A tyrosine on a loop of the target, a glutaredoxin domain-containing protein, lies against both CDR2 and CDR3 of the starting nanobody. All effects on binding described here, like the structures behind them, are computed rather than measured.

Target sequence: MKKVTVYSQPDCPPCTVVKAFLQEYKVEYEEKDIKKDKRARDELINKYQSYSTPTVVIGEEIVTGFDLEKLRKLLNL

Starting nanobody: QVQLVESGGGLVQAGGSLRLSCAASGFTFSGRTNGWYRQAPGKQRELVAAIFYSGTLYYADFVKGRFTISRGNAKNTVYLQMNSLSVEDTAVYYCATTEYWSILESNFQYWGQGTQVTVSS

The two are predicted to dock like this:
Amino acid sequence: MKKVTVYSQPDCPPCTVVKAFLQEYKVEYEEKDIKKDKRARDELINKYQSYSTPTVVIGEEIVTGFDLEKLRKLLNL
Amino acid sequence: QVQLVESGGGLVQAGGSLRLSCAASGFTFSGRTNGWYRQAPGKQRELVAAIFYSGTLYYADFVKGRFTISRGNAKNTVYLQMNSLSVEDTAVYYCATTEYWSILESNFQYWGQGTQVTVSS
């Protein structure tokens, strides 16, 4: 099963929607809070060239924003 | 009530410089991500630069070191210094703000009315 990581921040409705989607389909994921964790922010920018939350990393693929259709396809749901 | 007002636009010759300002009322820029967008006639609105609440800076590729975004927290104002302007920079420039660490246009919550920048050859 591919590793799933969610880069998020508190008080973020789009982040909440993405996490709720993953939880509904029982997808295990690690959450990184980019507001508190500078290392996570640096990873998001430098490794994934992403400047947004939420960003969902699935193996080597990323989904920015709350594009649930793309999440569904990448996770085979 | 949140309000953003852009100023500093106008007519300038190619190679010239302008400094845009965005003044906020009803909130402070501290703790927010702020962006400058532009829209030329017949084109989609595009991000020019952003300054995140974390202090991170973002510039679109077309900026090529010519523009600098900054924030004066004491004056509750965001600036865009634009140097080496060309005709392709002609557009309405908008100031926008969000609580999120994001440059996605849909995540920006409040927008100014825009200021016209016209670059003549």

Numbering is sequential along each chain and follows no antibody scheme. Each step makes its substitutions in the template, the best binder so far.

## Step 1: Thr56

Assume tyrosine is introduced in place of Thr56. Is binding predicted to drop?

No, it is predicted to stay about level, and the template is unchanged. This CDR2 threonine only grazes the target's Ile45 and Tyr51. The larger ring rests against both, but the added contact brings no clear benefit.

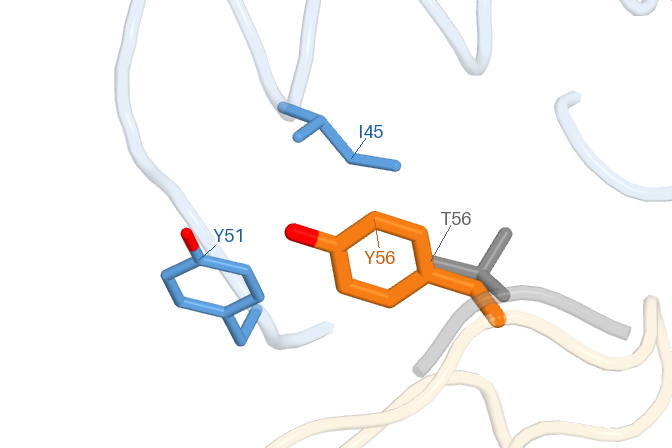
Tyrosine (orange) in place of Thr56 (gray), with the target's Ile45 and Tyr51 in blue. Throughout, dashed lines are the polar contacts of just the one model drawn; only those that persist from model to model count as bonds in the text.

## Step 2: Trp101

Would methionine in place of Trp101 strengthen the binder's grip?

Yes, predicted binding strengthens, and Met101 enters the template. In CDR3, tryptophan contacts the target's Ile34, Arg41, Leu44, Ile45, Tyr51 and Ser52. Methionine keeps Ile34, Ile45 and Tyr51, along with backbone hydrogen bonds to the target's Gln9 and Thr53. A flexible chain may fit this largely hydrophobic pocket more comfortably than a rigid ring. Nearby, the binder's Tyr53 shifts its hydrogen bond from the target's Gln9 to the Ile34 backbone.

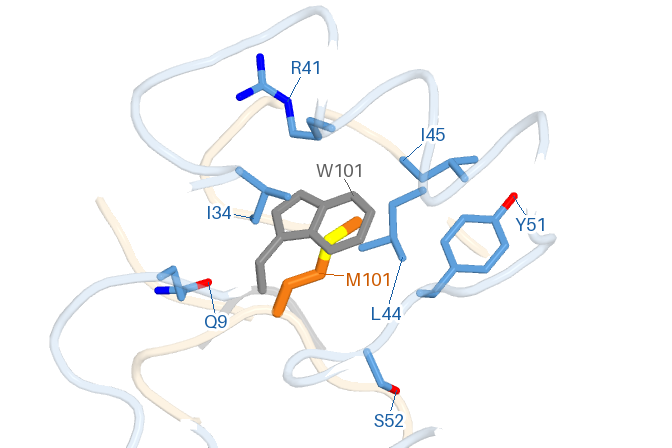
Methionine in place of Trp101, among the target's Ile34, Ile45 and Tyr51.

## Step 3: Tyr53

How does serine in place of Tyr53 compare with the template in affinity?

It is predicted to fall short. The CDR2 tyrosine lies against the target's Ile34 and Lys35 and hydrogen-bonds to the Ile34 backbone. Serine also has a hydroxyl but makes no lasting contact, probably for lack of reach.

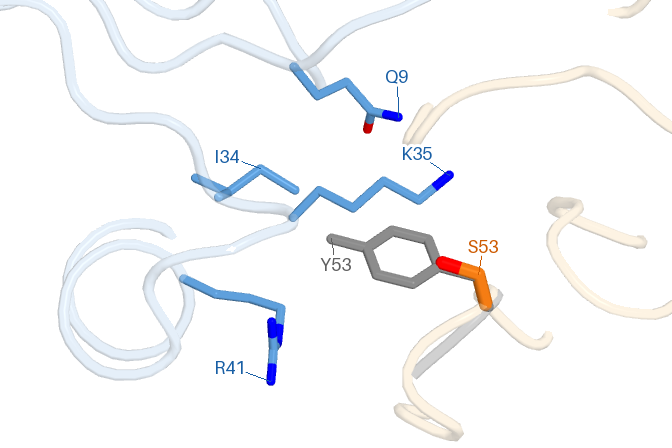
Serine in place of Tyr53, with the target's Ile34 and Lys35.

## Step 4: Thr56

With Met101 present, how does tyrosine in place of Thr56 affect the bound state?

The modelled bound state is greatly destabilised. Threonine brushes the target's Ile45 and Tyr51, whereas the variant cannot be placed reliably. The contacts do not explain why a previously neutral substitution now costs so much.

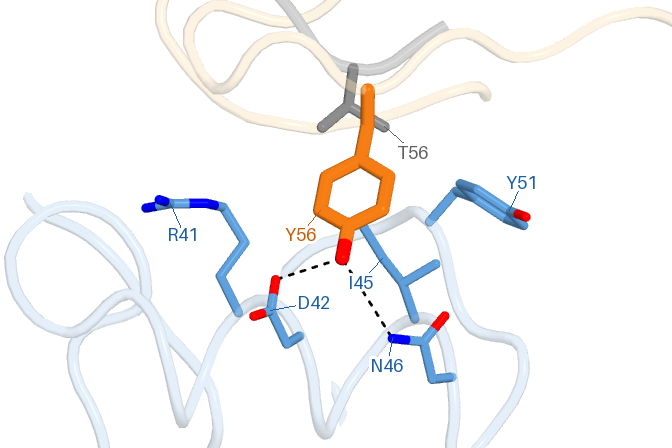
Tyrosine in place of Thr56, with the target's Arg41, Ile45 and Tyr51.

## Step 5: Ile103

Would valine in place of Ile103 be preferred for engaging the target?

No, the template is expected to bind far better. This CDR3 isoleucine leans on the target's Tyr51, and its backbone hydrogen-bonds to the target's Ser52. Valine is just one carbon smaller, yet no dependable binding arrangement emerges, suggesting that the fit against Tyr51 is exacting.

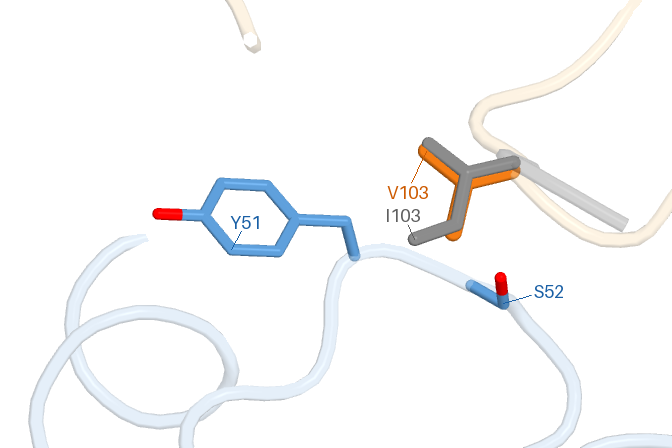
Valine in place of Ile103, with the target's Tyr51 and Ser52.

## Step 6: Ser102

Suppose aspartate stands in place of Ser102. Does predicted binding drop?

Yes, steeply. The CDR3 serine shares a backbone-to-backbone hydrogen bond with the target's Tyr51, and with aspartate the binder's position becomes uncertain. Where two main chains run so close, a larger, charged group may be hard to accommodate.

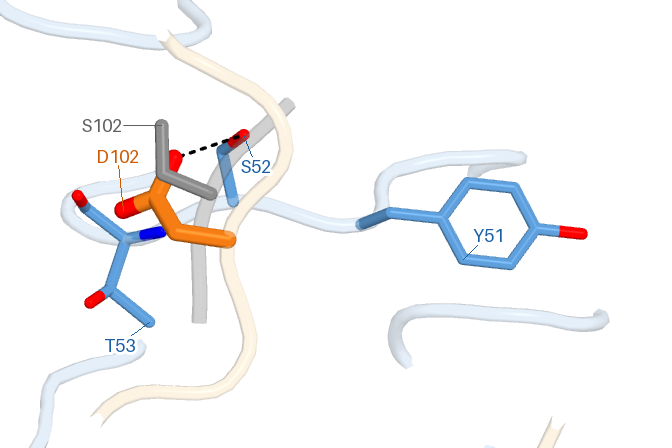
Aspartate in place of Ser102, with the target's Tyr51, Ser52 and Thr53.

## Step 7: Met101

Would leucine in place of Met101 tighten the binder's hold?

No, the predicted hold is much weaker. Methionine nestles among the target's Ile34, Ile45 and Tyr51, while leucine yields no trustworthy complex. Hydrophobicity alone seems insufficient, and leucine's branched end may be the wrong shape.

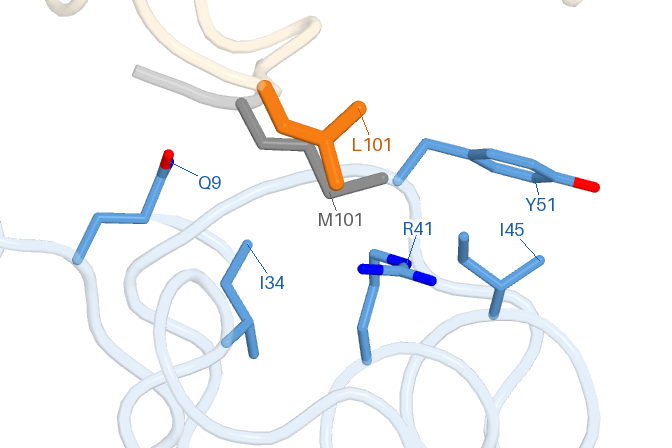
Leucine in place of Met101, with the target's Ile34, Ile45 and Tyr51.

## Step 8: Met101

How does affinity with glycine in place of Met101 compare with the template's?

Computed affinity falls far short, and the variant has no well-defined placement. Glycine leaves nothing to set against the target's Ile34, Ile45 and Tyr51. It may also loosen the stretch of backbone that bonds to the target's Gln9 and Thr53.

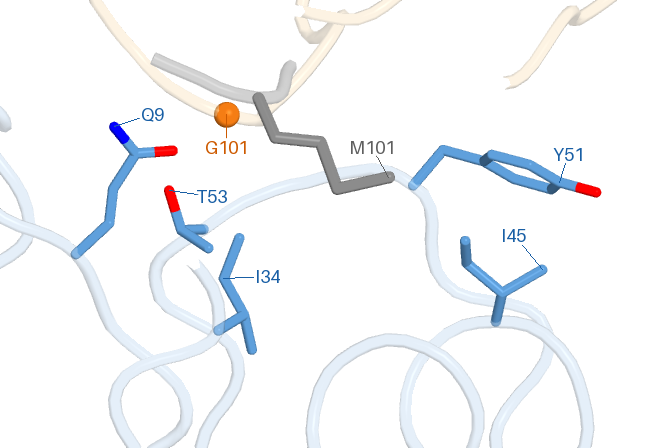
Glycine in place of Met101, laid onto the template's pose, with the target's Ile34, Ile45 and Tyr51.

## Step 9: Glu99

What does serine in place of Glu99 do to the bound state?

It stabilises the modelled complex, and Ser99 joins Met101 in the template. The CDR3 glutamate holds a negative charge near the target's Asp11, which is also negative. Serine hydrogen-bonds to that residue's backbone instead, so a likely repulsion gives way to a favourable polar contact.

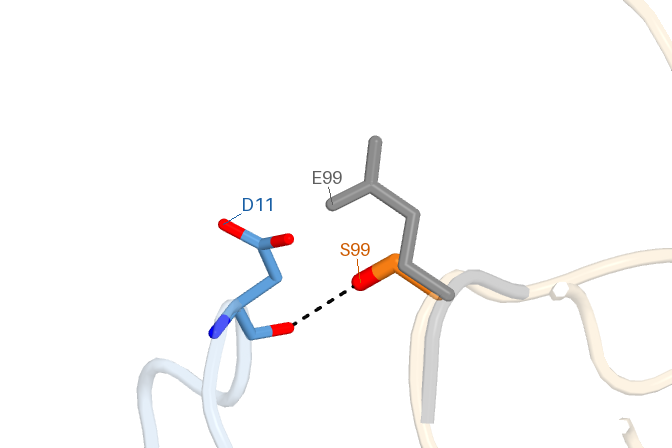
Serine in place of Glu99, beside the target's Asp11.

## Step 10: Tyr53 and Met101

Would tryptophan in place of Tyr53, with tyrosine in place of Met101, be preferred over the template?

No, the template is predicted to bind much better. Trp53 hydrogen-bonds to the target's Gln9, giving up tyrosine's bonds to the target's Arg41 and Ile34 backbone. Tyr101 keeps methionine's contacts and adds Arg41, while the backbone bond to the target's Tyr51 passes from the binder's Ser102 to Ile103. Two bulkier residues may displace the loops, though neither can be blamed individually.

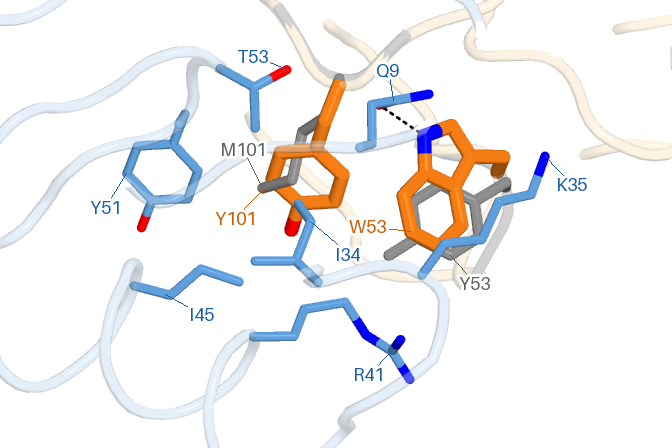
Tryptophan in place of Tyr53 and tyrosine in place of Met101, with the target's Gln9, Ile34, Arg41 and Tyr51.

## Step 11: Thr56

Assume tyrosine goes in place of Thr56, now alongside Ser99 and Met101. Is binding predicted to drop?

Yes, it is predicted to drop. Threonine's light touch on the target's Ile45 and Tyr51 becomes packing against Arg41 and Ile45, plus a hydrogen bond to the target's Asp42. These contacts look useful and do not account for the loss.

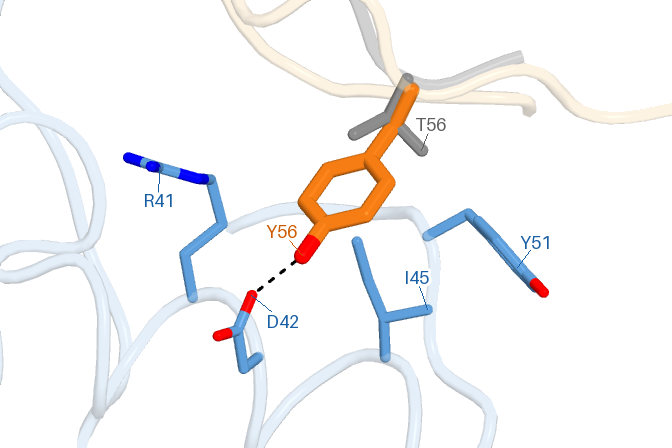
Tyrosine in place of Thr56, with the target's Arg41, Asp42 and Ile45.

## Step 12: Ile103

Would leucine in place of Ile103 strengthen the grip?

No, it weakens the computed grip. Leucine still meets the target's Tyr51, but the backbone bond to the target's Ser52 disappears, as does one from the binder's Met101 to the target's Thr53. New backbone bonds to the target's Lys35 and Gln9 apparently fail to compensate. Isoleucine may suit because it combines branching near the backbone, which leucine lacks, with more reach than valine.

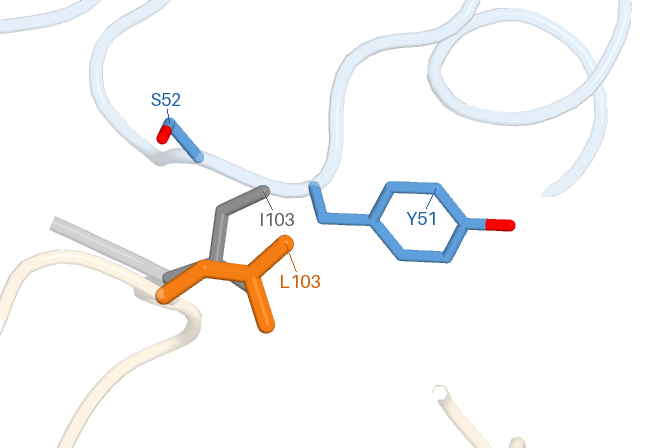
Leucine in place of Ile103, with the target's Tyr51 and Ser52.

## Step 13: Ser102

How does arginine in place of Ser102 measure up to the template?

Its predicted affinity is far lower. Serine pairs its backbone with that of the target's Tyr51, while the arginine variant finds no convincing orientation. With both charges faring badly here, limited room is a plausible common cause.

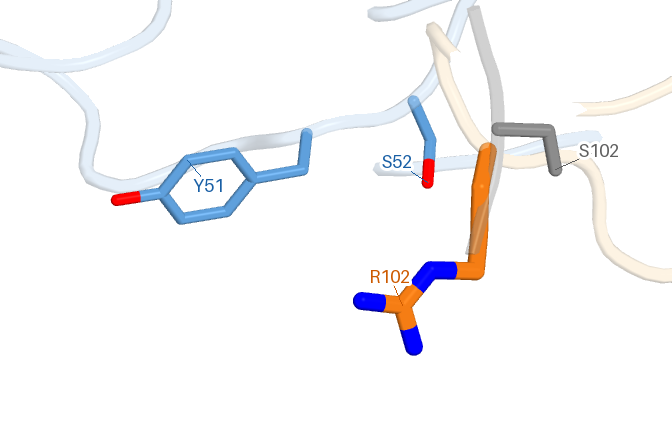
Arginine in place of Ser102, with the target's Tyr51 and Ser52.

## Step 14: Phe52

How would you characterise the impact of tryptophan in place of Phe52?

The computed bound state is strongly destabilised. This CDR2 phenylalanine sits against the target's Tyr51, whereas tryptophan merely skims the target's Ile45. The binder's neighbouring Tyr53 also loses its hold on the target's Ile34, suggesting that the larger ring disturbs the loop.

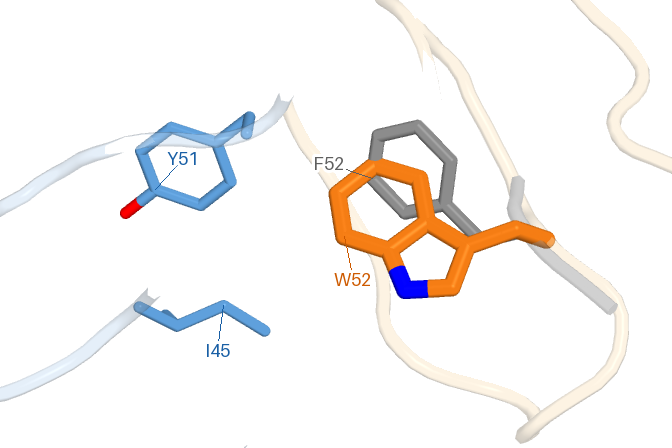
Tryptophan in place of Phe52, with the target's Ile45 and Tyr51.

## Step 15: Met101

Would phenylalanine in place of Met101 be the better choice for engaging the target?

No, the template binds better in the prediction. The ring adds contacts with the target's Arg41, Leu44, Ser52 and Thr53. However, the binder's Tyr53 and Ser99 lose their respective hydrogen bonds to the target's backbone at Ile34 and Asp11. Filling the pocket more fully seems to come at the neighbours' expense.

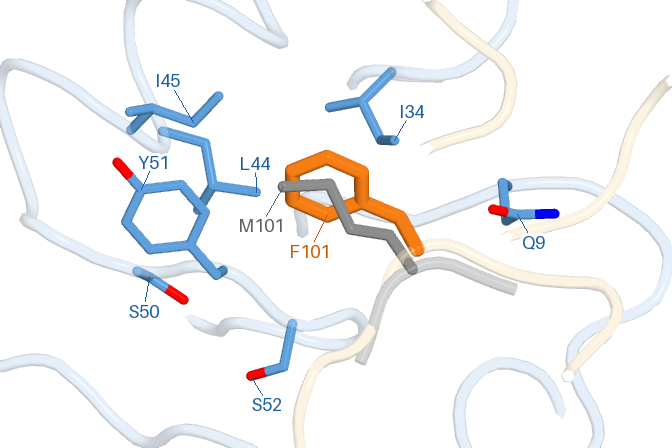
Phenylalanine in place of Met101, among the target's Ile34, Leu44, Ile45 and Tyr51.

## Step 16: Ser54 and Thr56

Suppose the binder has aspartate in place of Ser54 and tyrosine in place of Thr56. Is binding predicted to drop?

No, it is predicted to rise, and the template takes both substitutions. Where the CDR2 serine simply touches the target's Arg41, aspartate forms a salt bridge with it. Tyr56 goes beyond threonine's glancing contact to lie against the target's Arg41, Ile45 and Tyr51. Tyrosine alone is unfavourable on the same template, so aspartate appears to make the difference, by itself or by helping the ring settle.

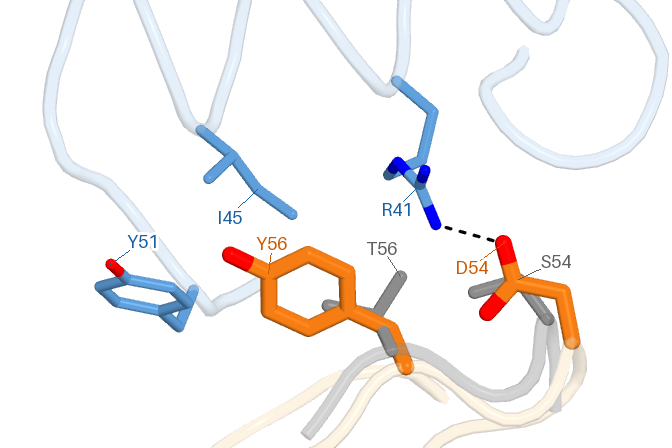
Aspartate in place of Ser54 and tyrosine in place of Thr56, with the target's Arg41, Ile45 and Tyr51.

## Step 17: Tyr53 and Met101

Would aspartate in place of Tyr53, with tryptophan in place of Met101, strengthen binding?

No, predicted binding weakens sharply. Asp53 gains a salt bridge to the target's Lys35 but surrenders tyrosine's packing and its bond to the target's Ile34 backbone. Trp101 touches more of the pocket than methionine, while the binder's Ser99 loses its bond to the target's Asp11. Either substitution, or both, could be responsible.

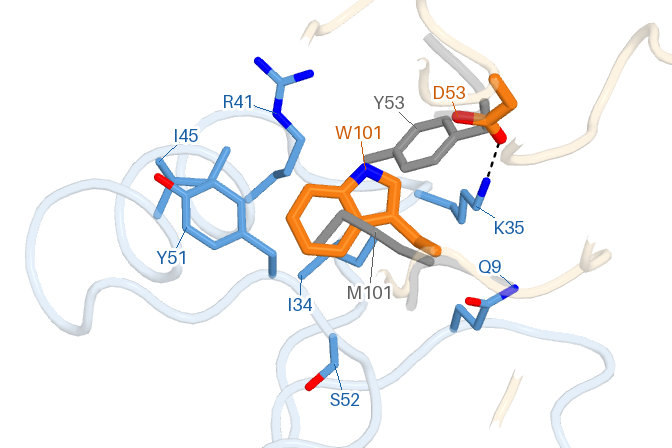
Aspartate in place of Tyr53 and tryptophan in place of Met101, with the target's Ile34, Lys35, Arg41 and Tyr51.

## Step 18: Asp54

How does threonine in place of Asp54 compare with the template in affinity?

It is expected to fall far short, so aspartate stays. Neutral threonine cannot form the salt bridge to the target's Arg41, and the variant has no reliable bound structure. This supports the inference that the charge pair matters.

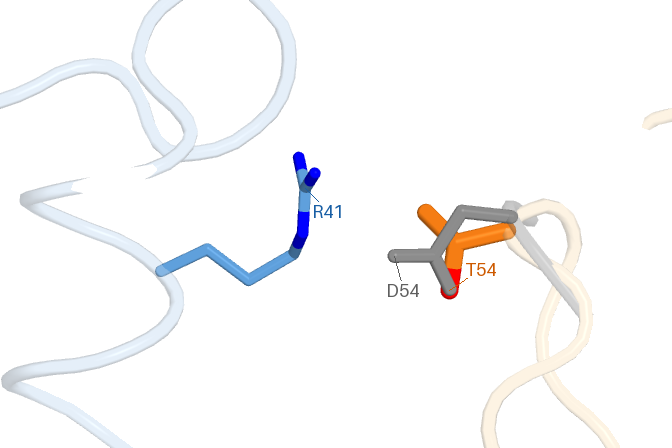
Threonine in place of Asp54, with the target's Arg41.

## What does this target want from a binder?

The best design carries Asp54, Tyr56, Ser99 and Met101. It is predicted to bind far better than the starting nanobody, although confidence in its modelled interface is only moderate.

Its sequence: QVQLVESGGGLVQAGGSLRLSCAASGFTFSGRTNGWYRQAPGKQRELVAAIFYDGYLYYADFVKGRFTISRGNAKNTVYLQMNSLSVEDTAVYYCATTSYMSILESNFQYWGQGTQVTVSS

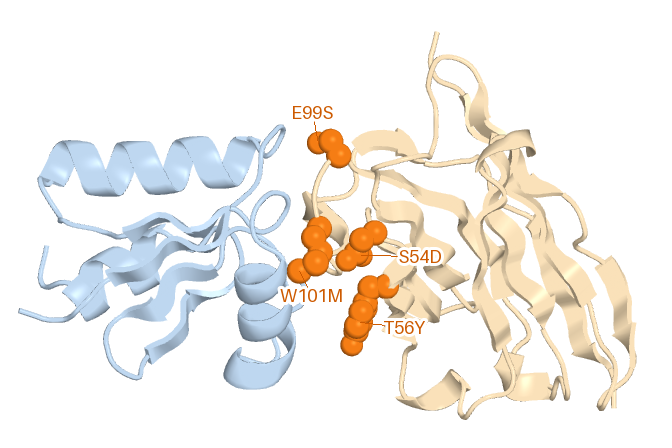
The whole final complex, with the target pale blue, the binder pale orange and side chains that differ from the start as orange spheres.

In CDR3, the predictions favour a flexible, unbranched methionine at 101, set against the target's Ile34, Leu44 and Tyr51, with its backbone bonded to the target's Gln9 and Thr53. Around it they prefer a small, neutral hydrogen-bonding residue at 99, a compact serine at 102 and isoleucine at 103. The binder's Tyr100 and Leu104, like Tyr58 in CDR2, also make contact but remain untested.

In CDR2, they favour phenylalanine at 52 against the target's Tyr51, tyrosine at 53 across the target's Ile34 and Lys35, and a negative charge at 54 facing the target's Arg41. Tyrosine at 56 is part of a gain only alongside that aspartate.

The predictions argue against an acid near the target's Asp11, charged residues at binder position 102, tryptophan at 52 and short side chains at 53. They also disfavour rings, leucine or glycine at 101, and even close relatives of isoleucine at 103. Extra contact alone is a poor guide here, since bulkier side chains often touch more of the target while their neighbours lose hydrogen bonds.